# Nanobody mutations at a helical site on a CGGC domain-containing protein

The target was a CGGC domain-containing protein, possibly represented here by a single domain. Its site was mainly helical, mixing exposed hydrophobic side chains with polar and charged ones, and the binder was a 122-residue nanobody. All structures and binding outcomes below were computed, and none was measured.

Target sequence: MAKKIGIIFCEKIQDQTCIGCAKCFKAVNNKAFVFEGGDDRQVVFNTSCGDCPGLVLPKLQLQKMVLDALDEKVDEIYFGTCVKKATAIMNCPMNIDAIKKKIEEMFKVPVAVGTHDY

Starting binder sequence: QVQLVESGGGVVQAGGSLRLSCAASGSDSDELIMAWYRQAPGNVRRLVAAILVSLGATNYEDSVRGRFTISRDNAENTVSLQMNSLKPEDTAIYYCNVFYLRRSTRRYALSWGQGTQVTVSS

The two are predicted to dock like this:
């Protein structure tokens, strides 16, 4: 059975320099980078961080309520590499480690940071 | 900015009921989630109940499920929390919360009420 996953992208990078999240979908579909290991994965949501700062948790609460209303489960959540880049070198103030833990508590699934190489 | 005005808090005996109300005002907003949080002394603020505006779906903390009901009045843009079978452990400051989209900028925003005290005595 395919694992159902969600991807969180950076509001400021998505469809600006990372067009259509193509690198993330390619990584998932080709089982590349963090997705190596043979599990089939189905992306069930691709959503933004809600724009800086401090809105990622309410944005993900919204995402969870939409998924629950559609009777859709998620098994794993990933911050896209765009979020990792934003926090490392583009002045995003998100404390990604702290936020990761809060999203894990909210959804009760593991959360990883990064989907592909830069 | 969405302004939030809470009402309905107070002191009630265990087993009793209260109805909290929160009126949201502001012309530049599309509300996405309307919610109630609570904070007991010495604890962090935690979600009690939320309603997804677009679909009407609701979510509840496990300890209140079956006792509390969140509802929304579209015409008055209010969210209410009907609290039945109240217990002393429900004593807290209750906060109204709205996550919304500003129409003029298409940016997300979050607003909190000032809080209303609920005290349940045994």
């Amino acid at each position: 059975m395919a694992k159902k996953i969600g991807i969180i992208f950076c509001e400021k990078i998505q469809d600006q320099t990372c067009i259509g999240c193509a690198k993330c979908f390619k990584a998932v579909n080709n089982k590349a980078f963090v997705f190596e290991g043979g599990d089939d994965r189905q992306v069930v949501f691709n959503t933004s961080c809600g724009d800086c700062p401090g809105l990622v948790l309410p944005k993900l609460q919204l995402q969870k309520m939409v998924l629950d209303a559609l009777d859709e489960k998620v098994d794993e959540i990933y911050f896209g590499t765009c979020v990792k880049k934003a926090t490392a070198i583009m002045n995003c103030p998100m404390n990604i480690d702290a936020i990761k833990k809060k999203i894990e508590e909210m959804f009760k699934v593991p959360v990883a940071v990064g989907t592909h190489d830069y | 900015q969405v302004q939030l005005v809470e009402s309905g808090g107070g002191v009630v005996q265990a087993g009793g009921s209260l109805r909290l109300s929160c009126a949201a005002s502001g012309s530049d907003s599309d509300e996405l989630i309307m919610a109630w949080y609570r904070q007991a002394p010495g604890n962090v603020r935690r979600l009690v109940a939320a309603i997804l505006v677009s679909l009407g779906a609701t979510n509840y903390e496990d300890s209140v499920r079956g006792r509390f009901t969140i509802s929304r009045d579209n015409a008055e843009n209010t969210v209410s929390l009907q609290m039945n079978s109240l217990k002393p452990e429900d004593t807290a400051i209750y906060y109204c919360n709205v996550f919304y989209l500003r129409r003029s900028t298409r940016r997300y925003a979050l607003s909190w009420g000032q809080g209303t005290q609920v005290t349940v005595s045994s």

Residues are numbered sequentially along each chain, without an antibody numbering scheme. All mutations were in the binder's three binding loops, CDR1 to CDR3.

In the starting model, binder Leu32, Ile33, Ala50 and Leu52 covered a target patch formed by Gln61, Leu62, Met65 and Val66. Binder Phe99, Tyr108 and Leu110 lay around target Pro58 and Lys59. Each design was built from, and compared with, the best so far, termed the reference.

## CDR2 and the CDR3 aromatics

Ala50Asn + Ala57Ile + Asn59Leu + Phe99Trp was evaluated in design 1, and the prediction for binding was strongly unfavorable. Binder Ala50 had rested on target Met65, and binder Phe99 on target Pro58, Lys59 and Leu62. The variant could not be placed reliably. Larger side chains may have crowded these close contacts, but no single mutation could be blamed.

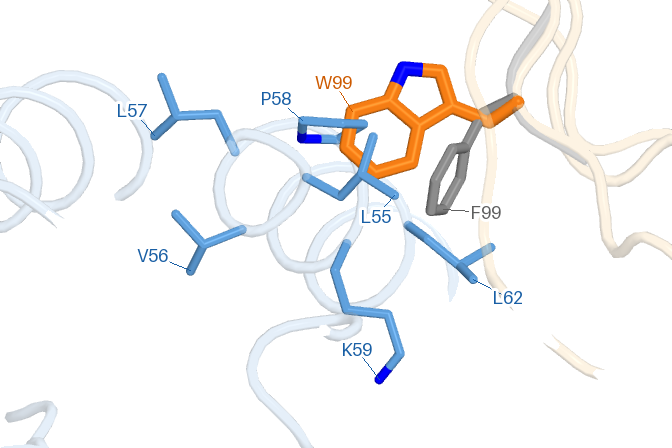
Phe99Trp overlaid on the earlier pose near target Pro58, Lys59 and Leu62, with the old side chain gray, the new one orange and target residues blue. Here and below, any dashes link polar atoms that lie close in one sampled model; only those that persist from model to model count as bonds in the text.

Design 2 introduced Leu55Val + Asn59Asp, and the predicted outcome was an improvement in binding. Binder Asn59 had only grazed target Met65. Asp59 packed against it, hydrogen-bonded to target Gln61 and formed a salt bridge with target Lys64. These gains plausibly outweighed the nearby negative charge of target Asp68 and the contact with target Ala69 lost at binder position 55. Both mutations entered the reference.

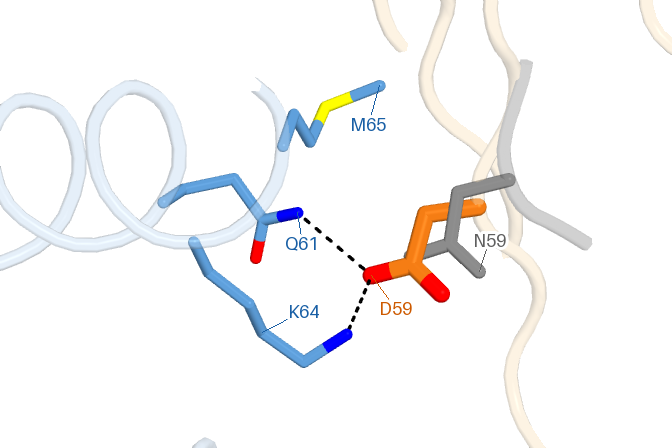
Asn59Asp with target Gln61, Lys64 and Met65.

Design 3 examined Ala57Tyr + Thr58Val + Phe99Tyr + Tyr108Asp, and predicted binding was greatly diminished. Binder Tyr57 gained packing on target Asp68 and Ala69, but Asp108 scarcely reached target Lys59, against which the tyrosine had lain. Binder position 99 lost target Leu55. The hydrogen bond from binder Asp59 and a salt bridge between binder Arg46 and target Glu105 also disappeared, suggesting a wider disturbance.

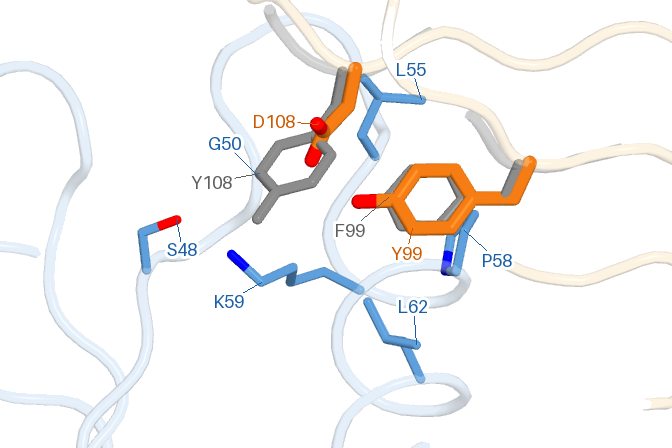
Phe99Tyr and Tyr108Asp with target Gly50, Leu55, Pro58, Lys59 and Leu62.

Leu32Tyr + Arg107Trp + Tyr108Trp, design 4, left the modeled hold on the target looser. Binder position 32 still met target Leu62, and Trp108 added that residue to its contacts. However, Trp107 merely packed on target Asp51, with which the reference's arginine formed a salt bridge. The extra aromatic surface may not have compensated for losing this charge pair.

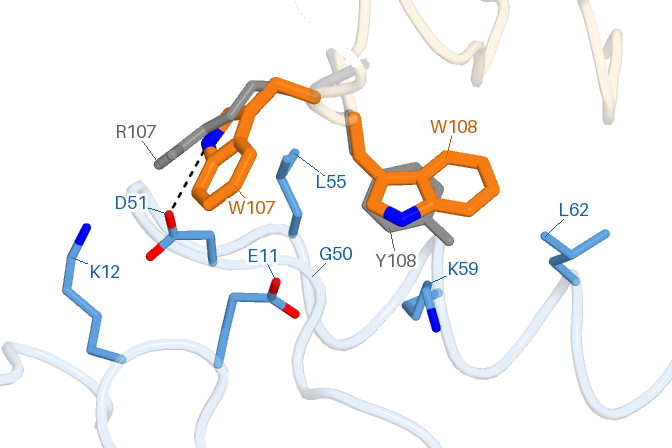
Tyr108Trp and Arg107Trp with target Lys12, Gly50, Asp51, Lys59 and Leu62.

## The surface around target Pro58

Design 5 modeled Ile33Tyr + Leu101Tyr + Leu110Gln, which appeared to enhance binding. Binder Tyr33 kept the isoleucine's packing on target Gln61, Leu62 and Met65, extended it to target Pro58 and hydrogen-bonded to that proline's backbone. Binder Gln110 gave up Pro58 but retained target Leu55, while position 101 had no stable contact. A ring tipped with a hydroxyl can both pack and bond, making Tyr33 the likeliest contributor, although it was not tested alone. All three mutations were carried forward.

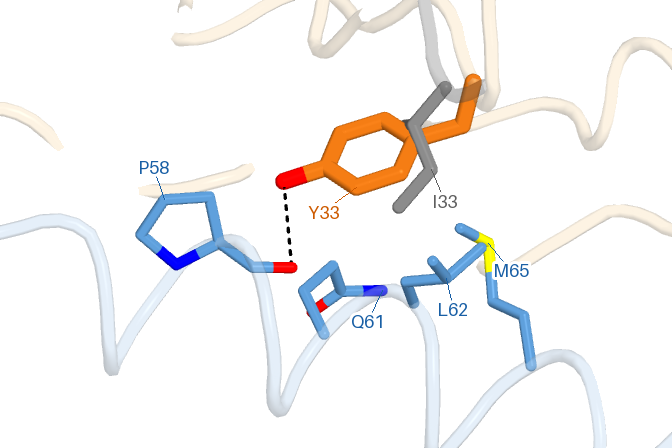
Ile33Tyr with target Pro58, Gln61, Leu62 and Met65.

Phe99Tyr + Tyr108Phe was assessed in design 6, and the computed effect on binding was unfavorable. Binder position 99 kept its partners despite the added hydroxyl. Binder Phe108 lost the packing on target Gly50 and Lys59 and only brushed target Leu55. The hydroxyl of Tyr108 may help seat its ring, though a penalty for burying one at position 99 was also possible.

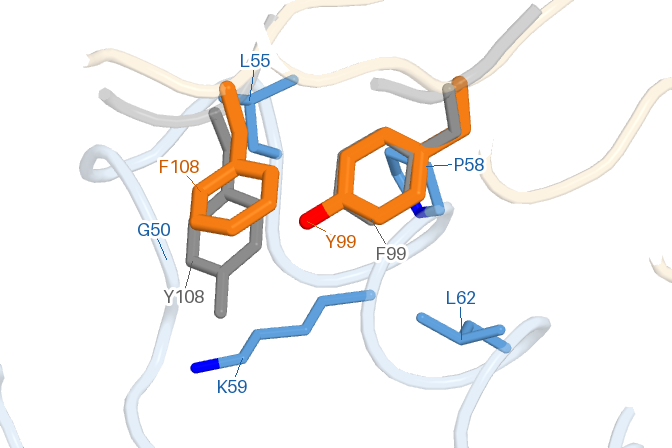
Phe99Tyr and Tyr108Phe with target Gly50, Leu55, Pro58, Lys59 and Leu62.

## Binder positions 33 and 59

Design 7 made the changes Glu31Tyr + Tyr33Ile + Asp59Asn + Gln110Leu, and the predicted result was a steep decline in binding. The last three restored starting residues. Binder Ile33 lost the packing and hydrogen bond at target Pro58, and binder Asn59 lost the links to target Gln61 and Lys64. Binder Leu110 regained Pro58, apparently to little benefit, and position 31 made no lasting contact.

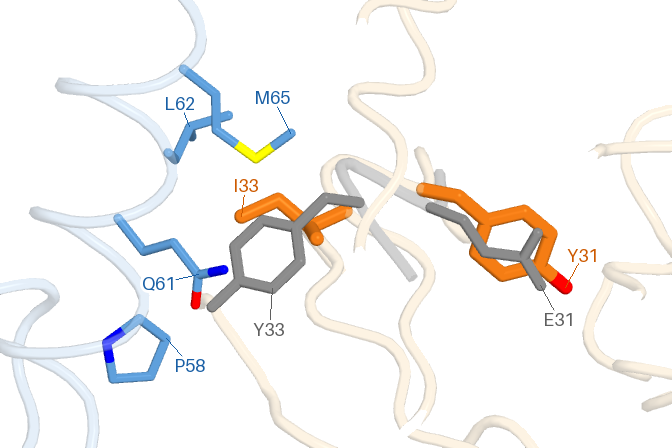
Tyr33Ile and Glu31Tyr with target Pro58, Gln61, Leu62 and Met65.

Design 8 tested Tyr33Ile + Asp59Asn + Arg102Asn + Gln110Leu, and modeled binding was sharply reduced. The same interactions were lost as in design 7, and binder position 102 had no persistent contact as either residue. Together, the two designs implicated the shared reversions, most plausibly those at 33 and 59.

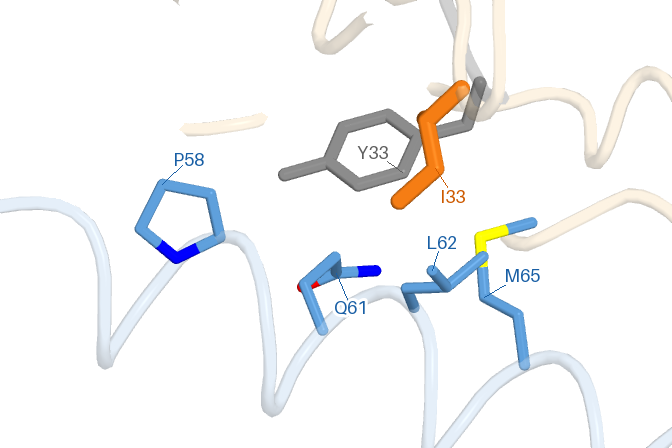
Tyr33Ile with target Pro58, Gln61, Leu62 and Met65.

In design 9, Ile51Pro + Leu52Val + Asp59Thr + Ala109Thr left the predicted grip far looser. No dependable binding mode emerged. Binder Leu52 had covered target Met65 and Val66, which a shorter valine might not reach, and threonine could not replace the salt bridge of binder Asp59. Proline may also have distorted the CDR2 backbone.

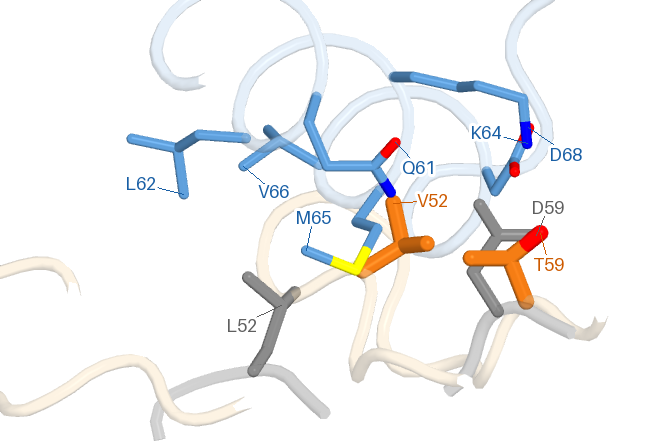
Asp59Thr and Leu52Val overlaid on the earlier pose near target Gln61, Lys64, Met65 and Val66.

Tyr33Asp + Asp59Ser was modeled in design 10 and appeared to impair binding severely. The binder's position was left uncertain. Aspartate at 33 would bring a charge to the largely hydrophobic target surface of Pro58, Leu62 and Met65, while serine at 59 would remove the charge paired with target Lys64.

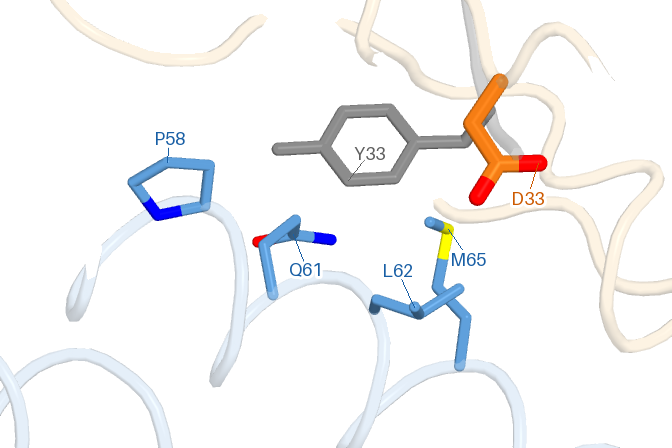
Tyr33Asp overlaid on the earlier pose near target Pro58, Gln61, Leu62 and Met65.

Tyr33Asn + Phe99Tyr + Arg107Gly was evaluated in design 11, and the binding prediction was highly unfavorable. No trustworthy pose was obtained. Asparagine can form hydrogen bonds but lacks the reach and packing surface of binder Tyr33, and glycine could not pair with target Asp51. These losses may have compounded any cost of Phe99Tyr.

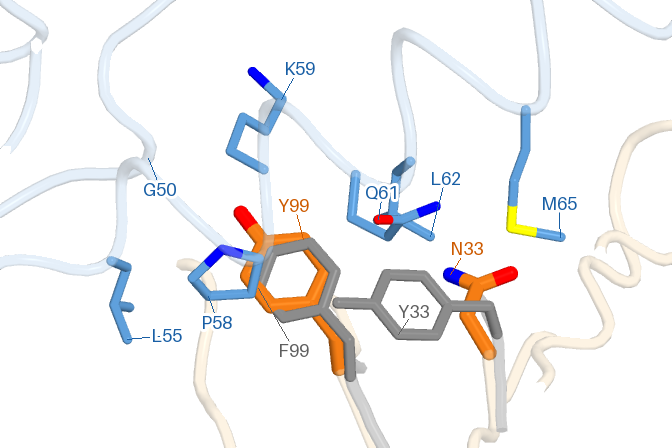
Phe99Tyr and Tyr33Asn with target Pro58, Lys59, Gln61, Leu62 and Met65.

## Binder position 108 and target Lys59

Design 12 carried Asp59Tyr + Tyr108Met, and the computed outcome was a large drop in binding. Binder Tyr59 still touched target Met65 but bonded to neither Gln61 nor Lys64. Binder Met108 kept target Lys59 and lost target Gly50. Packing alone seemed an inadequate substitute for the aspartate's polar interactions.

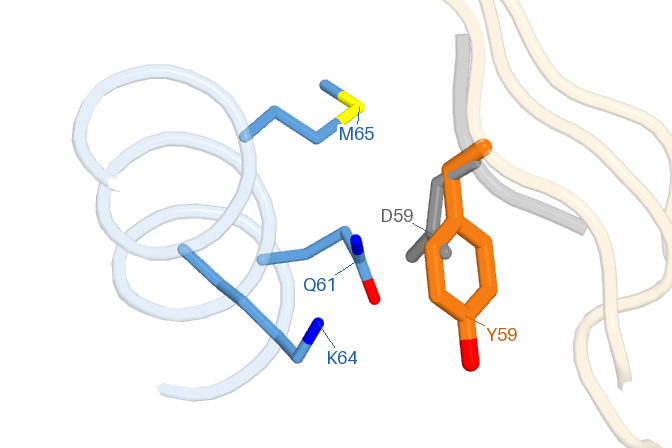
Asp59Tyr with target Gln61, Lys64 and Met65.

Design 13 examined Ala57Trp + Tyr108Gln, and expected binding was much diminished. The variant had no reliable placement. Glutamine removed the flat ring that had lain against target Gly50 and Lys59, while tryptophan may have been too bulky where binder Ala57 had skimmed target Ala69.

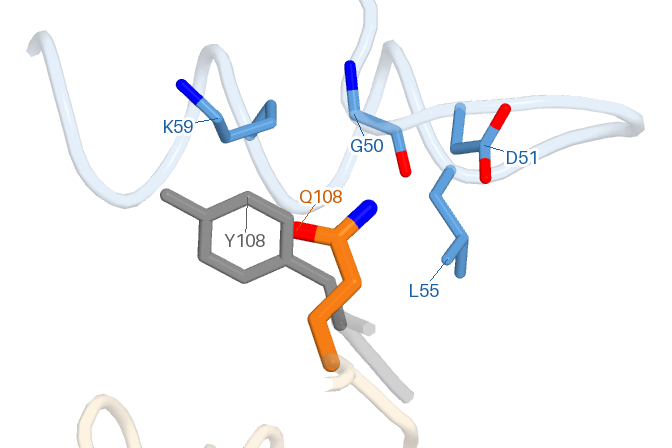
Tyr108Gln overlaid on the earlier pose near target Gly50, Asp51, Leu55 and Lys59.

Tyr33Ile + Leu52Phe + Phe99Ile + Tyr108His, design 14, left the modeled association far weaker. The binding mode was unresolved. Three large rings that had packed around target Pro58 and Lys59 gave way to smaller side chains, and a bulkier one was introduced beside target Met65 and Val66. Their separate effects could not be distinguished.

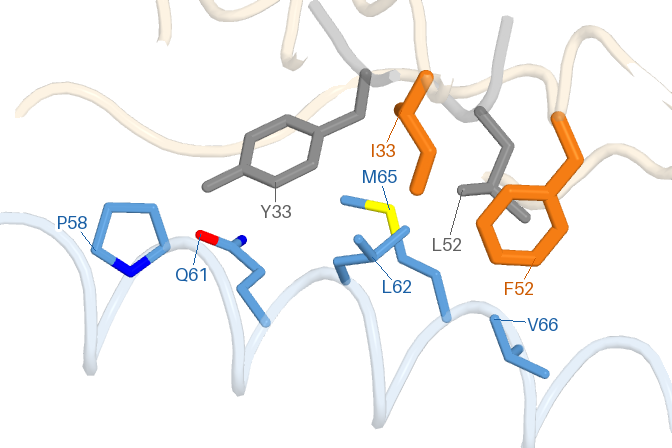
Tyr33Ile and Leu52Phe with target Pro58, Gln61, Leu62, Met65 and Val66.

Design 15 modeled Tyr33Arg + Tyr108Val, which appeared to weaken binding greatly. No credible pose resulted. Arginine is long enough to replace binder Tyr33 but would place a charge near target Leu62 and Met65. Valine was probably too short to span target Gly50 and Lys59.

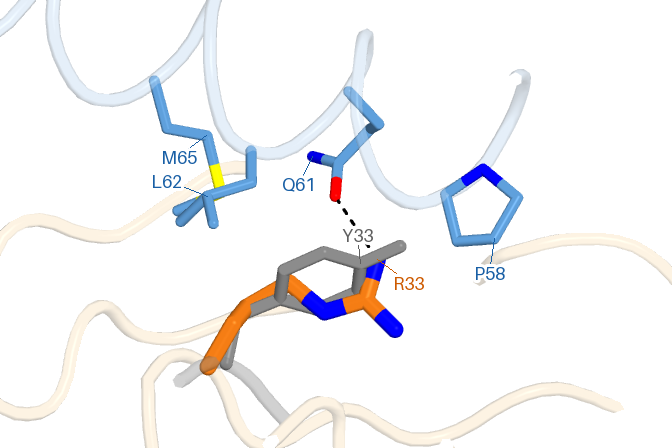
Tyr33Arg with target Pro58, Gln61, Leu62 and Met65.

Asp59Leu + Tyr108Glu + Gln110Tyr was assessed in design 16, and the predicted effect on binding was very unfavorable. The complex could not be modeled with confidence. Leucine removed the charge facing target Lys64, and tyrosine added bulk beside target Leu55. Glutamate might have paired with target Lys59 but, as with aspartate in design 3, an acid at binder position 108 did not rescue the combination.

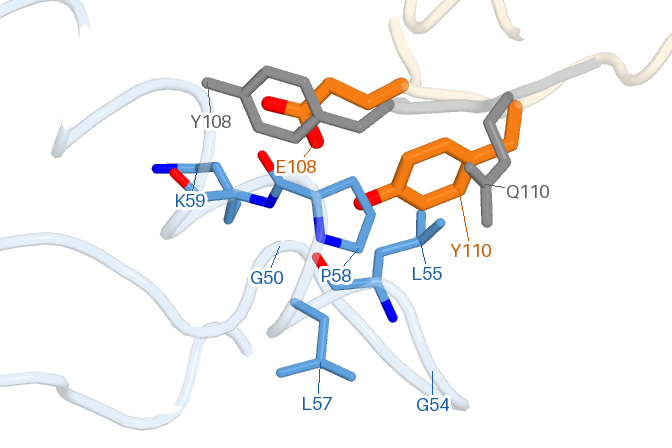
Gln110Tyr and Tyr108Glu overlaid on the earlier pose near target Gly50, Leu55, Pro58 and Lys59.

## The edges of the interface

Design 17 introduced Ala109Tyr + Gln110Ala, and the predicted outcome was a decline in binding. Binder Gln110 had packed on target Leu55, whereas Ala110 and Tyr109 made only glancing contact with it. Binder Arg107 gained a hydrogen bond to the backbone of target Cys52, which apparently did not offset the lost packing.

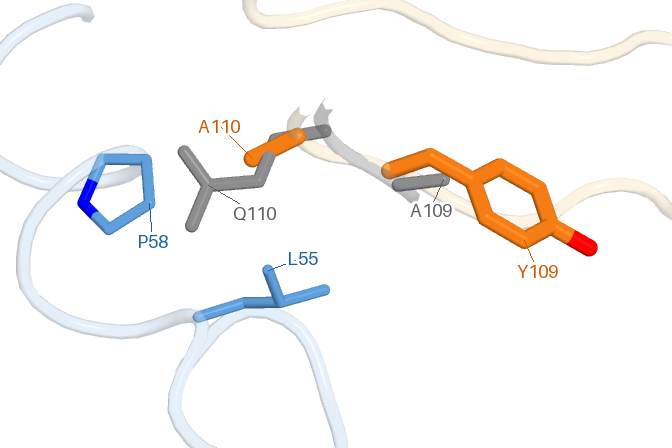
Gln110Ala and Ala109Tyr with target Leu55 and Pro58.

Design 18 examined Ser29Ile + Glu31Tyr + Leu32Lys + Ala57Leu, and predicted binding was enhanced. Binder Leu57 packed on target Met65, Asp68 and Ala69, where alanine had hardly made contact. Binder Lys32 retained target Leu62, presumably through its aliphatic stem, and positions 29 and 31 remained without stable contacts. Binder Asp59 was no longer close to the like charge of target Asp68, although binder Tyr108 lost target Gly50. The added leucine packing was the most evident explanation but was not isolated. All four mutations were kept.

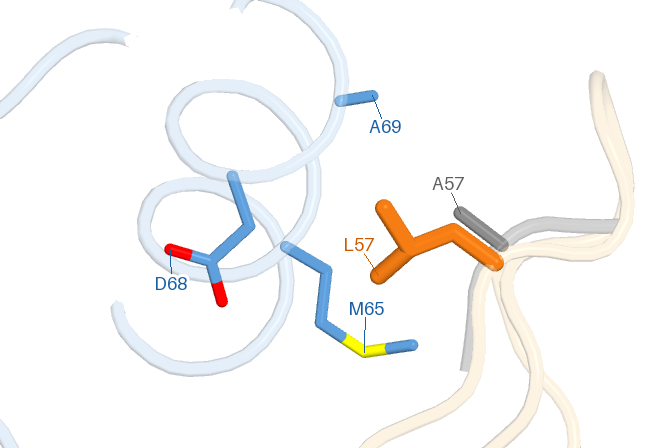
Ala57Leu with target Met65, Asp68 and Ala69.

## The resulting interface

Design 18 was the best overall, combining its own mutations with those of designs 2 and 5. Its interface was modeled confidently, and its predicted binding was far better than that of the starting nanobody.

Final binder sequence: QVQLVESGGGVVQAGGSLRLSCAASGSDIDYKYMAWYRQAPGNVRRLVAAILVSVGLTDYEDSVRGRFTISRDNAENTVSLQMNSLKPEDTAIYYCNVFYYRRSTRRYAQSWGQGTQVTVSS

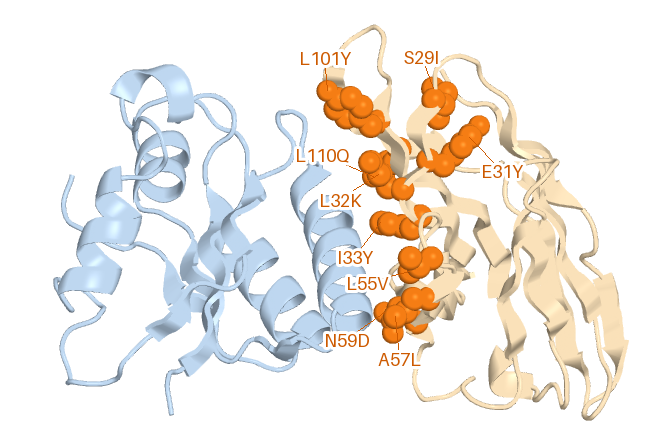
The whole final complex, with the target pale blue, the binder pale orange and side chains that differ from the start as orange spheres.

## What the predictions favored

Because mutations were always combined, preferences at individual positions remain inferences. The predictions favored broad coverage of target Pro58, Leu62 and Met65, with tyrosine at binder position 33 and phenylalanine at 99. Tyr33 kept its packing in the final model, although its backbone hydrogen bond was no longer evident. Binder Ala50, Leu52 and Leu57 extended the nonpolar cover from target Met65 to Ala69.

Around this core, the predictions favored an aspartate at binder position 59 facing target Gln61 and Lys64, and an arginine at 107 facing target Asp51. Tyrosine was preferred at binder position 108 against target Lys59, as was a side chain at 110 long enough to reach target Leu55.

The changes to avoid, on this computed evidence, were removing the charge at binder position 59 or 107, placing smaller or charged residues at 33, and replacing Phe99 or Tyr108, even with another aromatic. Every design containing one of these changes was predicted to bind less well than its reference.